Antibody mutations at an interface with flagellar protein FliT

The target was flagellar protein FliT from Psychrosphaera.

Target sequence: MATFLATIKSDFDTALKSKDVEQLESVLNRFDESCKTEIESEADILKKEVLIKQCITLHKQIEADLLKARHEIREQIHSAKTNGKKINKYLNV

Starting antibody Fv, numbered sequentially along each chain: VH: EVQLVESGGGLVQPGGSLRLSCAASGFTSFMRQMHWVRQAPGKGLEWLGEIYISFLYADYADSVKGRFTISADTSKNTAYLQMNSLRAEDTAVYYCARLVHVSVRDDGDYWGQGTLVTVSS VL: DIQMTQSPSSLSASVGDRVTITCRASQDIDFMLAWYQQKPGKAPKLLIYSIDTLQSGVPSRFSGSGSGTDFTLTISSLQPEDFATYYCQQYYDDPLTFGQGTKVEIK

In silico complex, binder last:
């Protein structure tokens, strides 16, 4: 994985862990701009193709991570409601 | 707001060729991506392929690989579907779309209105 | 390739009925499952993505559930405007694939 993509991934993971919406948007904007710039500046056709595929792979991973984080939060809310009702039922017995 | 407008549909003979266009405006999400989807009369939806417009990288469903080519003009923010060796079973409404995507604040999809391609003797 | 199988292919129901449509993926698709509504002559309209997230403007009578390979679209109280064909779609891996559709007819 190209160095700039590794930096983007690291910054994304940090922003996602902290749930910092503005930092996430900033990282994704840098991702888009960096991919375009690095791909346009690559003269070797074979290296360019590899770089394009690395950008696409990271893009799909970022979307999956965003989706998974949202789903995990939704499951936590649902589980807390269910456990709360279950606990209250037993405490009232 | 994002708008997608297809054009170029019509009547064509079997074995013929046709080029569809999809003009896009208002994209603000990271990684500009466009999809082609078709629907034969009375049938379901079939994904045909996609392009990353900024990178000019396209991928295809097996059913159309080798016959259809997806390309783009990044300066016009327009994607194209070149269809060659057309068959009667290619008769369908053709949609361009930005299919379901996930971002920080803007999740969703966008679809054009569709353009009809009829392949008939 | 990931095959999406919907059931039933068609159904008839009365206004106010609870309607359930199922979708099965040929492999685990994580949370990347969407439901579309399509009326004749129109482009598909996204109802639900991420299994259970309602798209903006979609009435709350629509809901989604499931996990892994088995997914369900539910309409809690069918309305006249819900006459349409419904499709599930996976966006986990290329090629993106749709179910064959479920036509809902109002009695």

All structures and mutational effects were inferred from computer predictions rather than measured.

1. The starting design served as the first template for heavy F55->R/heavy R105->M/light M32->F. Heavy F55 had packed against target C35, I39, C55 and I56, heavy R105 had touched target V21 and formed a salt bridge with E25, and light M32 had grazed target A64 and L67. The combination was predicted to be strongly deleterious and was dropped. No reliable pose emerged. Placing a charge on a hydrophobic patch while removing a salt bridge could explain this, but neither effect was isolated.

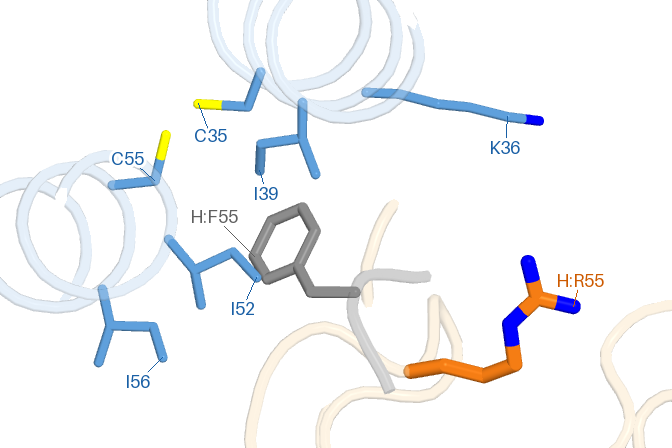
Heavy F55->R, laid onto the template's pose near target C35, I39, C55 and I56, with the old side chain gray, the new one orange and target residues blue. Only one of the repeated predictions is pictured each time, with dashes for its possible hydrogen bonds; the text counts only contacts that most of the models share.

2. Light Y91->N replaced a CDR-L3 tyrosine that only brushed target L67. The prediction was neutral, and the template stood. Asparagine made no stable contact, suggesting that the ring had contributed little. Elsewhere, heavy S29 and F30 gained hydrogen bonds to target D32, while heavy F55 lost some packing.

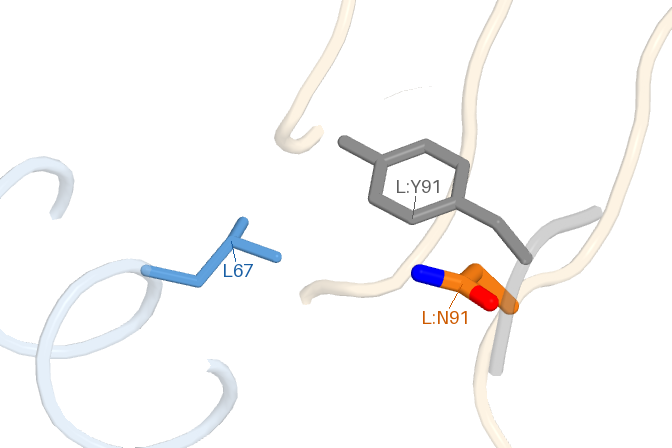
Light Y91->N beside target L67.

3. In heavy F30->N/heavy D107->Y/light M32->F, the old heavy F30 had grazed target D32, heavy D107 had formed a salt bridge with target R70, and light M32 had lightly touched target A64 and L67. The set was predicted to be neutral and was not kept. Heavy N30 remained peripheral, heavy Y107 packed against target R70, and light F32 rested on target A64 and L67. The added packing may have offset the lost charge pair.

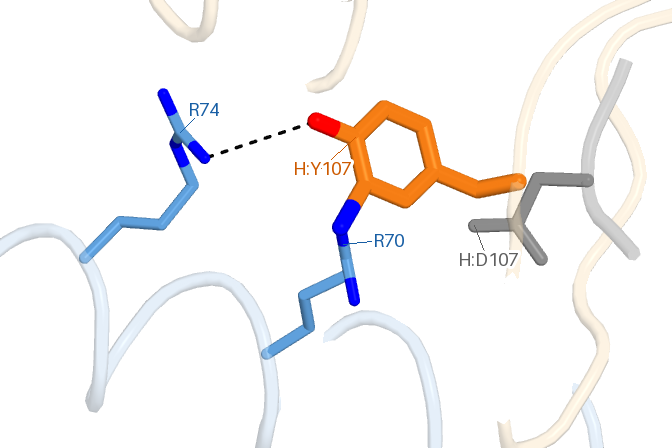
Heavy D107->Y with target R70 and R74.

4. Next came heavy M31->Q/heavy Y52->L/light F31->T. Heavy M31 had no stable contact, heavy Y52 lay against target I56 and H59, and light F31 covered target L67, K68 and H71. Predicted to be deleterious, the set was discarded. Heavy Q31 made no lasting contact, heavy L52 retained only target H59, and light T31 lost its hold on the target. Shrinking two packing residues together was the likely cost.

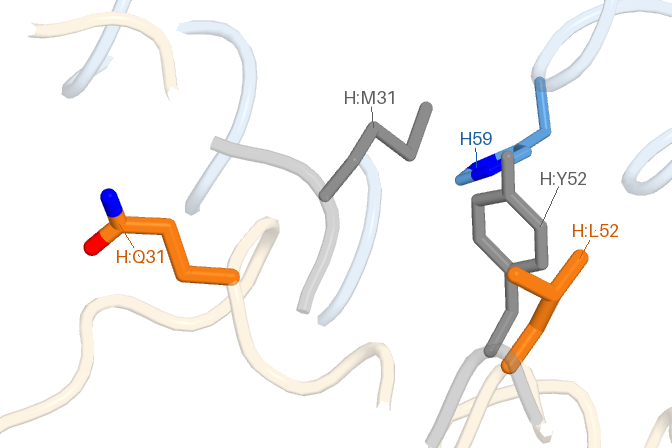
Heavy Y52->L and heavy M31->Q near target H59, with the old binder laid onto the new pose.

5. Heavy Y52->S/heavy F55->W/light D52->N altered the two CDR-H2 rings that packed around target I56, plus a light-chain aspartate near the like-charged target E75. This round was predicted to be deleterious, leaving the template unchanged. Heavy W55 packed broadly, reaching target F31 and H59, and hydrogen-bonded to target D32. However, heavy S52 made no stable contact and light N52 only grazed target H71. Losing the tyrosine's packing may have outweighed anything the tryptophan added.

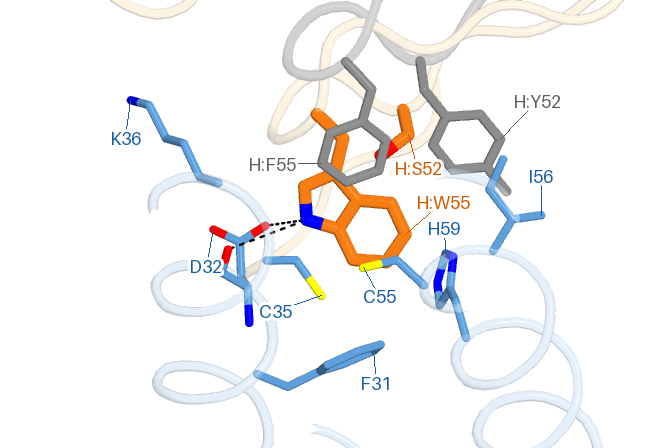
Heavy F55->W and heavy Y52->S among target F31, D32, C35, I56 and H59.

6. Light D52->S, on its own, removed the CDR-L2 negative charge near target E75. Its predicted effect was neutral, and it was not adopted. Serine had no stable partner on the target. Any repulsion from the aspartate therefore seemed to cost little.

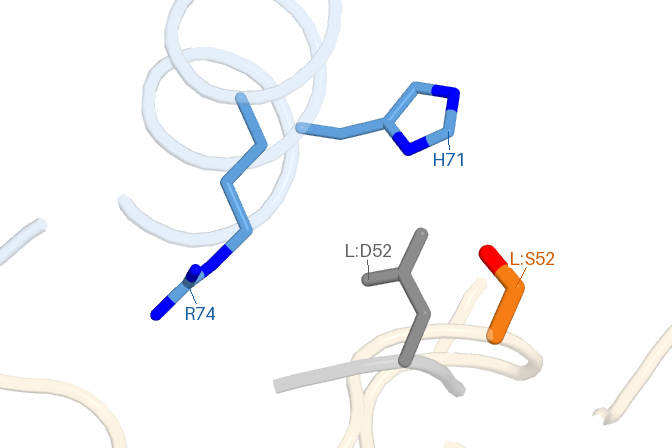
Light D52->S near target H71 and R74.

7. Heavy Y52->F/heavy R105->K/light F31->Y made three conservative swaps. The old residues had touched target I56 and H59, target V21 and E25, and target L67, K68 and H71, respectively. Together they were predicted to be deleterious and were rejected. Heavy F52 preserved its packing, but heavy K105 merely touched target E25 without a salt bridge, and light Y31 kept only target K68. The latter two losses were the more plausible causes.

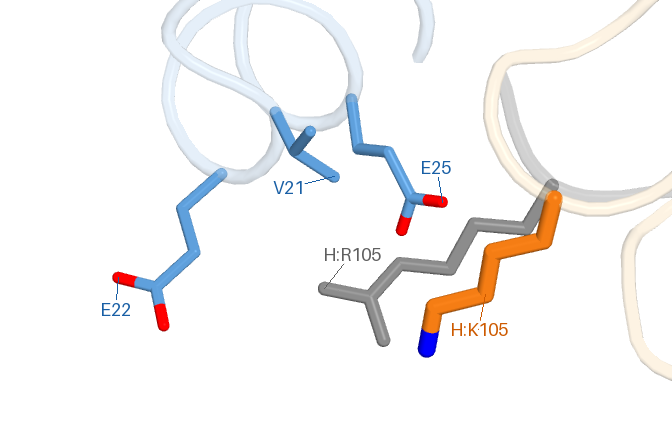
Heavy R105->K with target V21, E22 and E25.

8. Light D52->E lengthened the acidic side chain near target E75. The mutation was predicted to be neutral, so the template stayed. Glutamate still sat close to the like charge. Together with round 6, this suggested that charge at this position mattered little.

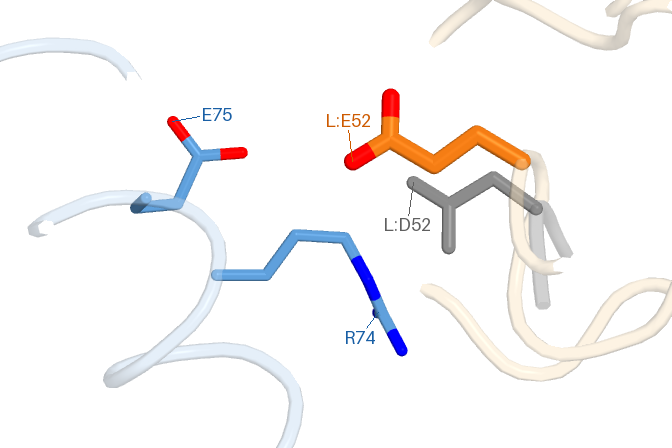
Light D52->E near target R74 and E75.

9. Heavy Y52->W enlarged the ring lying on target I56 and H59. This substitution came out neutral in the prediction and was not retained. Tryptophan kept both contacts and added target K60. The site apparently had room for a larger aromatic group but gained nothing from it.

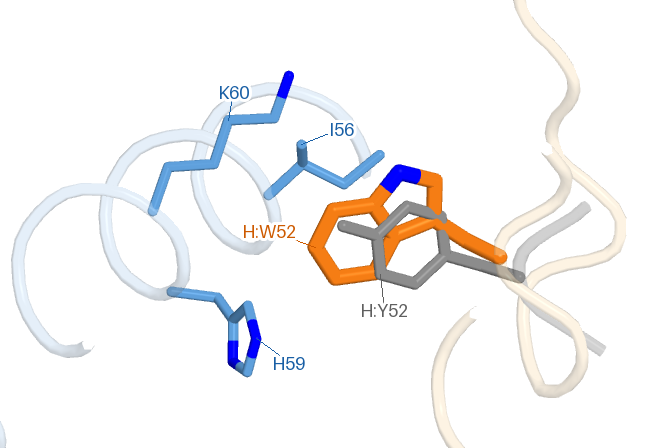
Heavy Y52->W with target I56, H59 and K60.

10. Light F31->I put a branched aliphatic side chain in place of the CDR-L1 ring on target L67, K68 and H71. It was predicted to be beneficial, and the variant became the template. Isoleucine touched the same residues, so its contacts alone did not explain the gain. Elsewhere, heavy E50 formed a salt bridge with target K60 and heavy F30 engaged target D32 and K36, while packing on target V21 was lost. The compact side chain may have let the antibody settle differently.

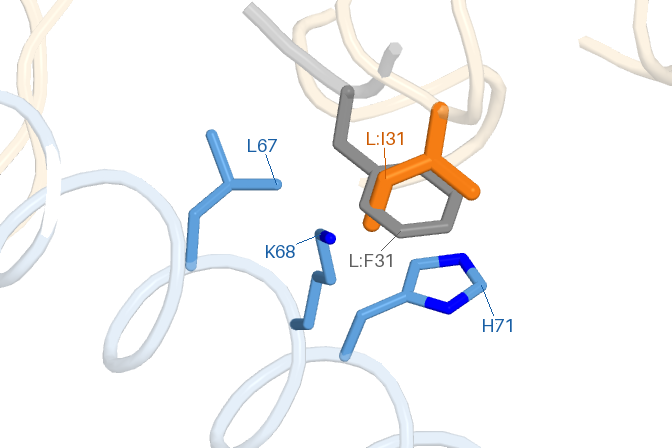
Light F31->I with target L67, K68 and H71.

11. Heavy F30->Y/light D52->Y/light Y91->L was made on this template. Heavy F30 had packed against target D32 and K36, with a backbone hydrogen bond to D32. Light D52 had hydrogen-bonded to target H71 near E75, and light Y91 had packed on target L67. The trio was predicted to be beneficial and was carried forward as the new template. The pose shifted, and heavy Y30 and light Y52 each combined packing with a hydrogen bond, to target D32 and H71 respectively. Light L91 had no stable contact, and heavy M31 lost its packing. Heavy R32 gained packing on target L28 and a salt bridge to D32, while heavy Q33 hydrogen-bonded to target E63. This polar network plausibly helped, although the round could not apportion credit.

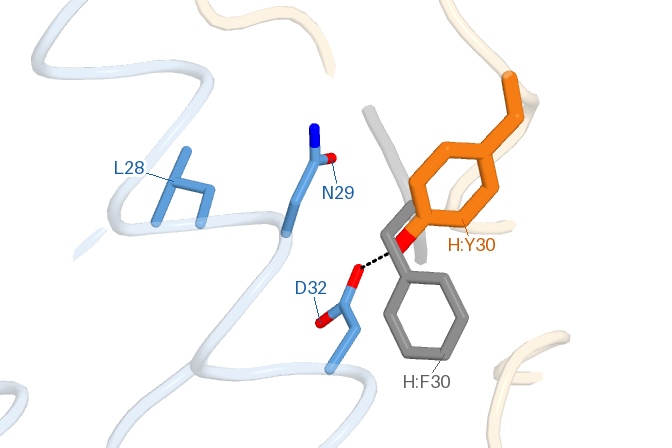
Heavy F30->Y near target L28, N29 and D32, with the old binder laid onto the new pose.

12. Heavy M31->F changed a CDR-H1 residue that now had no stable target contact. The prediction was deleterious, and methionine was kept. Phenylalanine found no partner either, while heavy V100 and D106 in CDR-H3 lost interactions with target R70 and R74. The damage appeared indirect, and local contacts did not account for it.

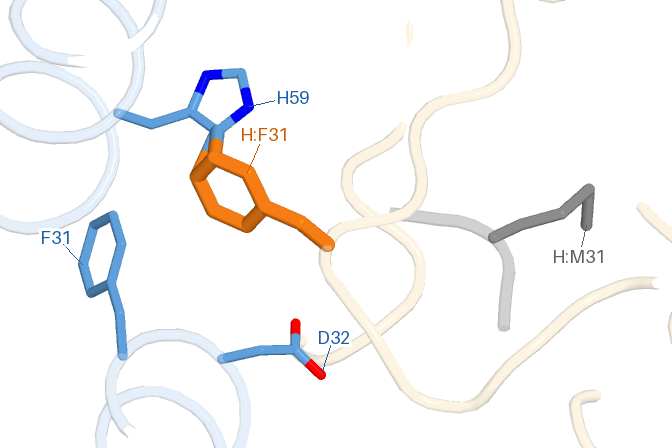
Heavy M31->F near target F31, D32 and H59, with the old binder laid onto the new pose.

13. Heavy Y30->F/heavy M31->F/light M32->F placed phenylalanine at three sites. Heavy Y30 had hydrogen-bonded to target D32, heavy M31 had been free, and light M32 had packed on target A64 and L67. The set was predicted to be deleterious and was abandoned. In a shifted pose, all three rings packed against the target, heavy F31 extensively so around target C35 and I56. Yet heavy R32 and Q33 lost their bonds to target D32 and E63. The extra hydrophobic contact apparently did not compensate.

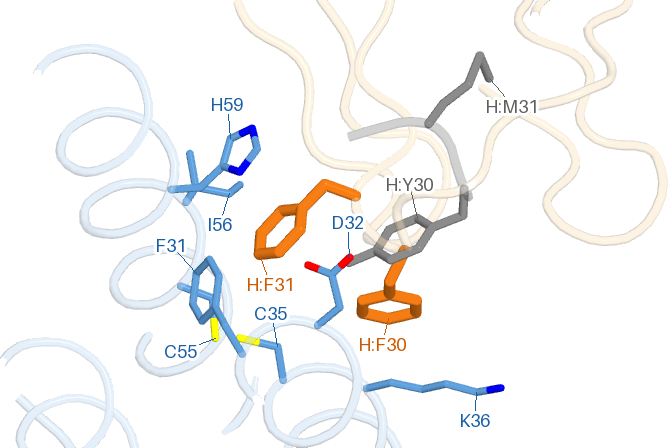
Heavy Y30->F and heavy M31->F among target F31, D32, C35, K36 and I56, with the old binder laid onto the new pose.

14. Heavy Y30->F alone removed the hydroxyl from the tyrosine that packed on and hydrogen-bonded to target D32. This reversion was predicted to be deleterious, so tyrosine remained. Phenylalanine packed on target D32 and K36 but hydrogen-bonded only through its backbone. Heavy Q33 and S54 lost their hydrogen bonds, and heavy R32 left target L28. The hydroxyl thus seemed to support the surrounding network in this template.

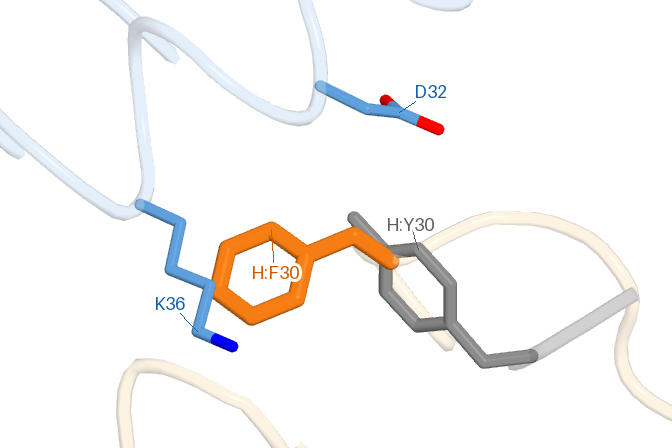
Heavy Y30->F near target D32 and K36, with the old binder laid onto the new pose.

15. In heavy Y57->L/heavy D106->N/light L96->V, the old heavy Y57 had packed on target I52 and I56, heavy D106 had formed salt bridges with target R70 and R74, and light L96 had no stable contact. A deleterious effect was predicted, and the template was retained. The pose moved, heavy L57 only skimmed the isoleucines, and neither heavy N106 nor light V96 engaged the target. Heavy R32 and Q33 also lost their polar contacts. Either heavy-chain mutation could have been responsible.

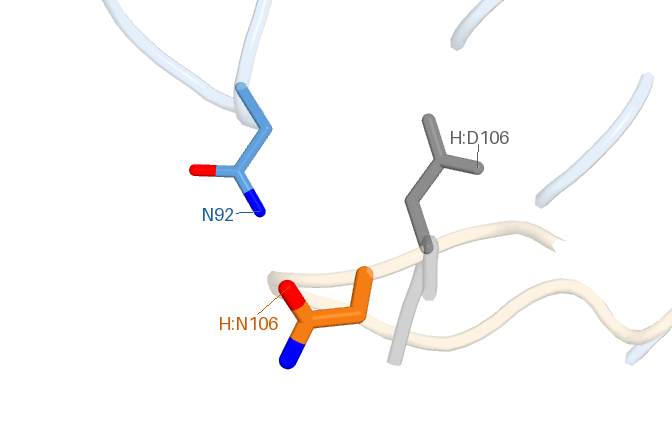
Heavy D106->N near target N92, with the old binder laid onto the new pose.

16. Light T53->S removed a methyl group from a CDR-L2 residue resting on target R74. It was predicted to be neutral and was not taken up. Serine kept the contact, so the methyl was probably dispensable.

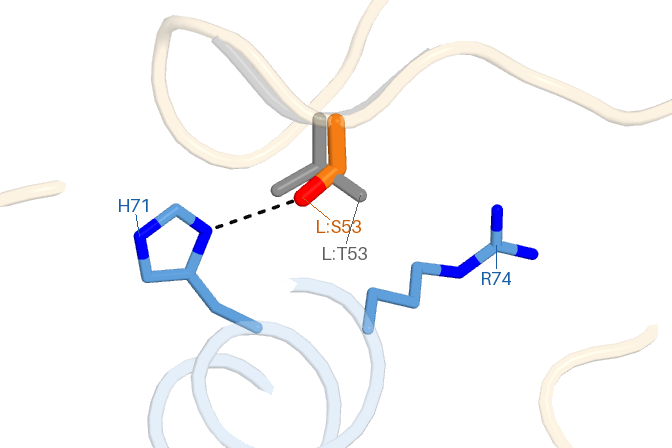
Light T53->S with target H71 and R74.

17. Heavy D106->S/light T53->I/light Q55->R changed the aspartate paired with target R70 and R74, the threonine on target R74, and a glutamine without stable contact. The combination was predicted to be deleterious and was set aside. Heavy S106 only brushed target R70, light I53 grazed target H71 instead of R74, and light R55 found no partner. As in round 15, losing the salt bridges was a likely but unisolated cause.

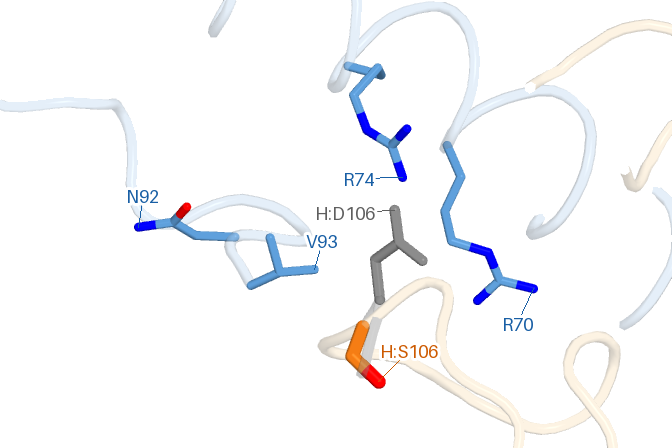
Heavy D106->S with target R70, R74, N92 and V93.

18. Heavy V100->L enlarged a CDR-H3 residue whose backbone hydrogen-bonded to target R70. With a deleterious predicted effect, it was rejected. Leucine packed on target L67, but the backbone bond disappeared, as did packing of heavy H101 on target E63 and heavy D106 on target R70. The longer side chain probably disturbed the loop's fit.

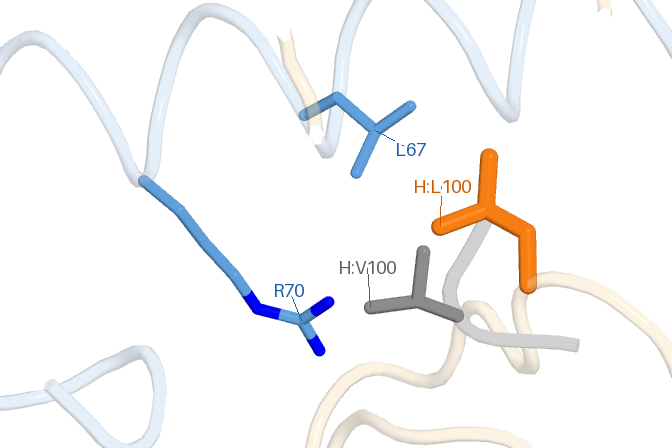
Heavy V100->L with target L67 and R70.

The best design was the template from round 11, carrying heavy F30->Y/light F31->I/light D52->Y/light Y91->L. It was predicted to be far better than the start, with a confidently modelled interface.

Final sequence: VH: EVQLVESGGGLVQPGGSLRLSCAASGFTSYMRQMHWVRQAPGKGLEWLGEIYISFLYADYADSVKGRFTISADTSKNTAYLQMNSLRAEDTAVYYCARLVHVSVRDDGDYWGQGTLVTVSS VL: DIQMTQSPSSLSASVGDRVTITCRASQDIDIMLAWYQQKPGKAPKLLIYSIYTLQSGVPSRFSGSGSGTDFTLTISSLQPEDFATYYCQQLYDDPLTFGQGTKVEIK

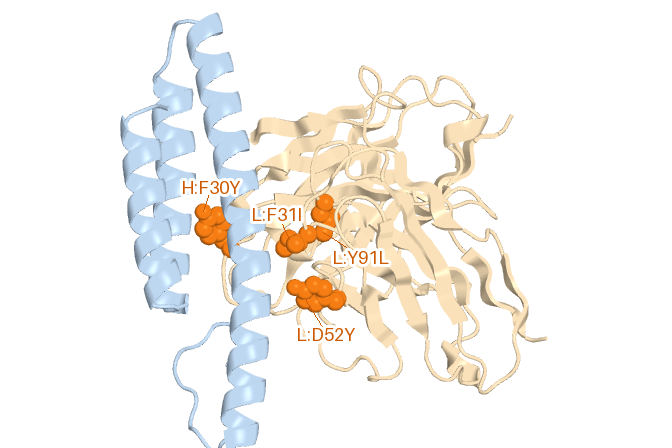
The whole final complex, with the target pale blue, the binder pale orange and side chains that differ from the start as orange spheres.

Overall, the predictions favored hydrophobic packing on the target's helices, flanked by matched polar groups. Aromatic residues at heavy 52, 55 and 57 covered target C35, I39, I52, I56 and H59. Heavy V104 packed on target L24, L28 and L66, while target L67 and K68 favored isoleucine over phenylalanine at light 31. Around target D32, the preferred arrangement was tyrosine at heavy 30, supported by heavy R32 and S54. Tyrosine at light 52 suited target H71, though its contribution was never isolated.

The favored design also paired heavy D106 with target R70 and R74, heavy R105 with target E25, heavy E50 and light D94 with target K60, and light D30 with target K68. The predictions argued against phenylalanine at heavy 31, leucine at heavy 100 and removing the heavy Y30 hydroxyl. With less certainty, because these mutations came in groups, they also disfavored a charge at heavy 55, non-aromatic residues at heavy 52 or 57, and replacing heavy R105 or D106. Added packing was not favored when it came at the expense of the polar network around target D32, E63 and R70.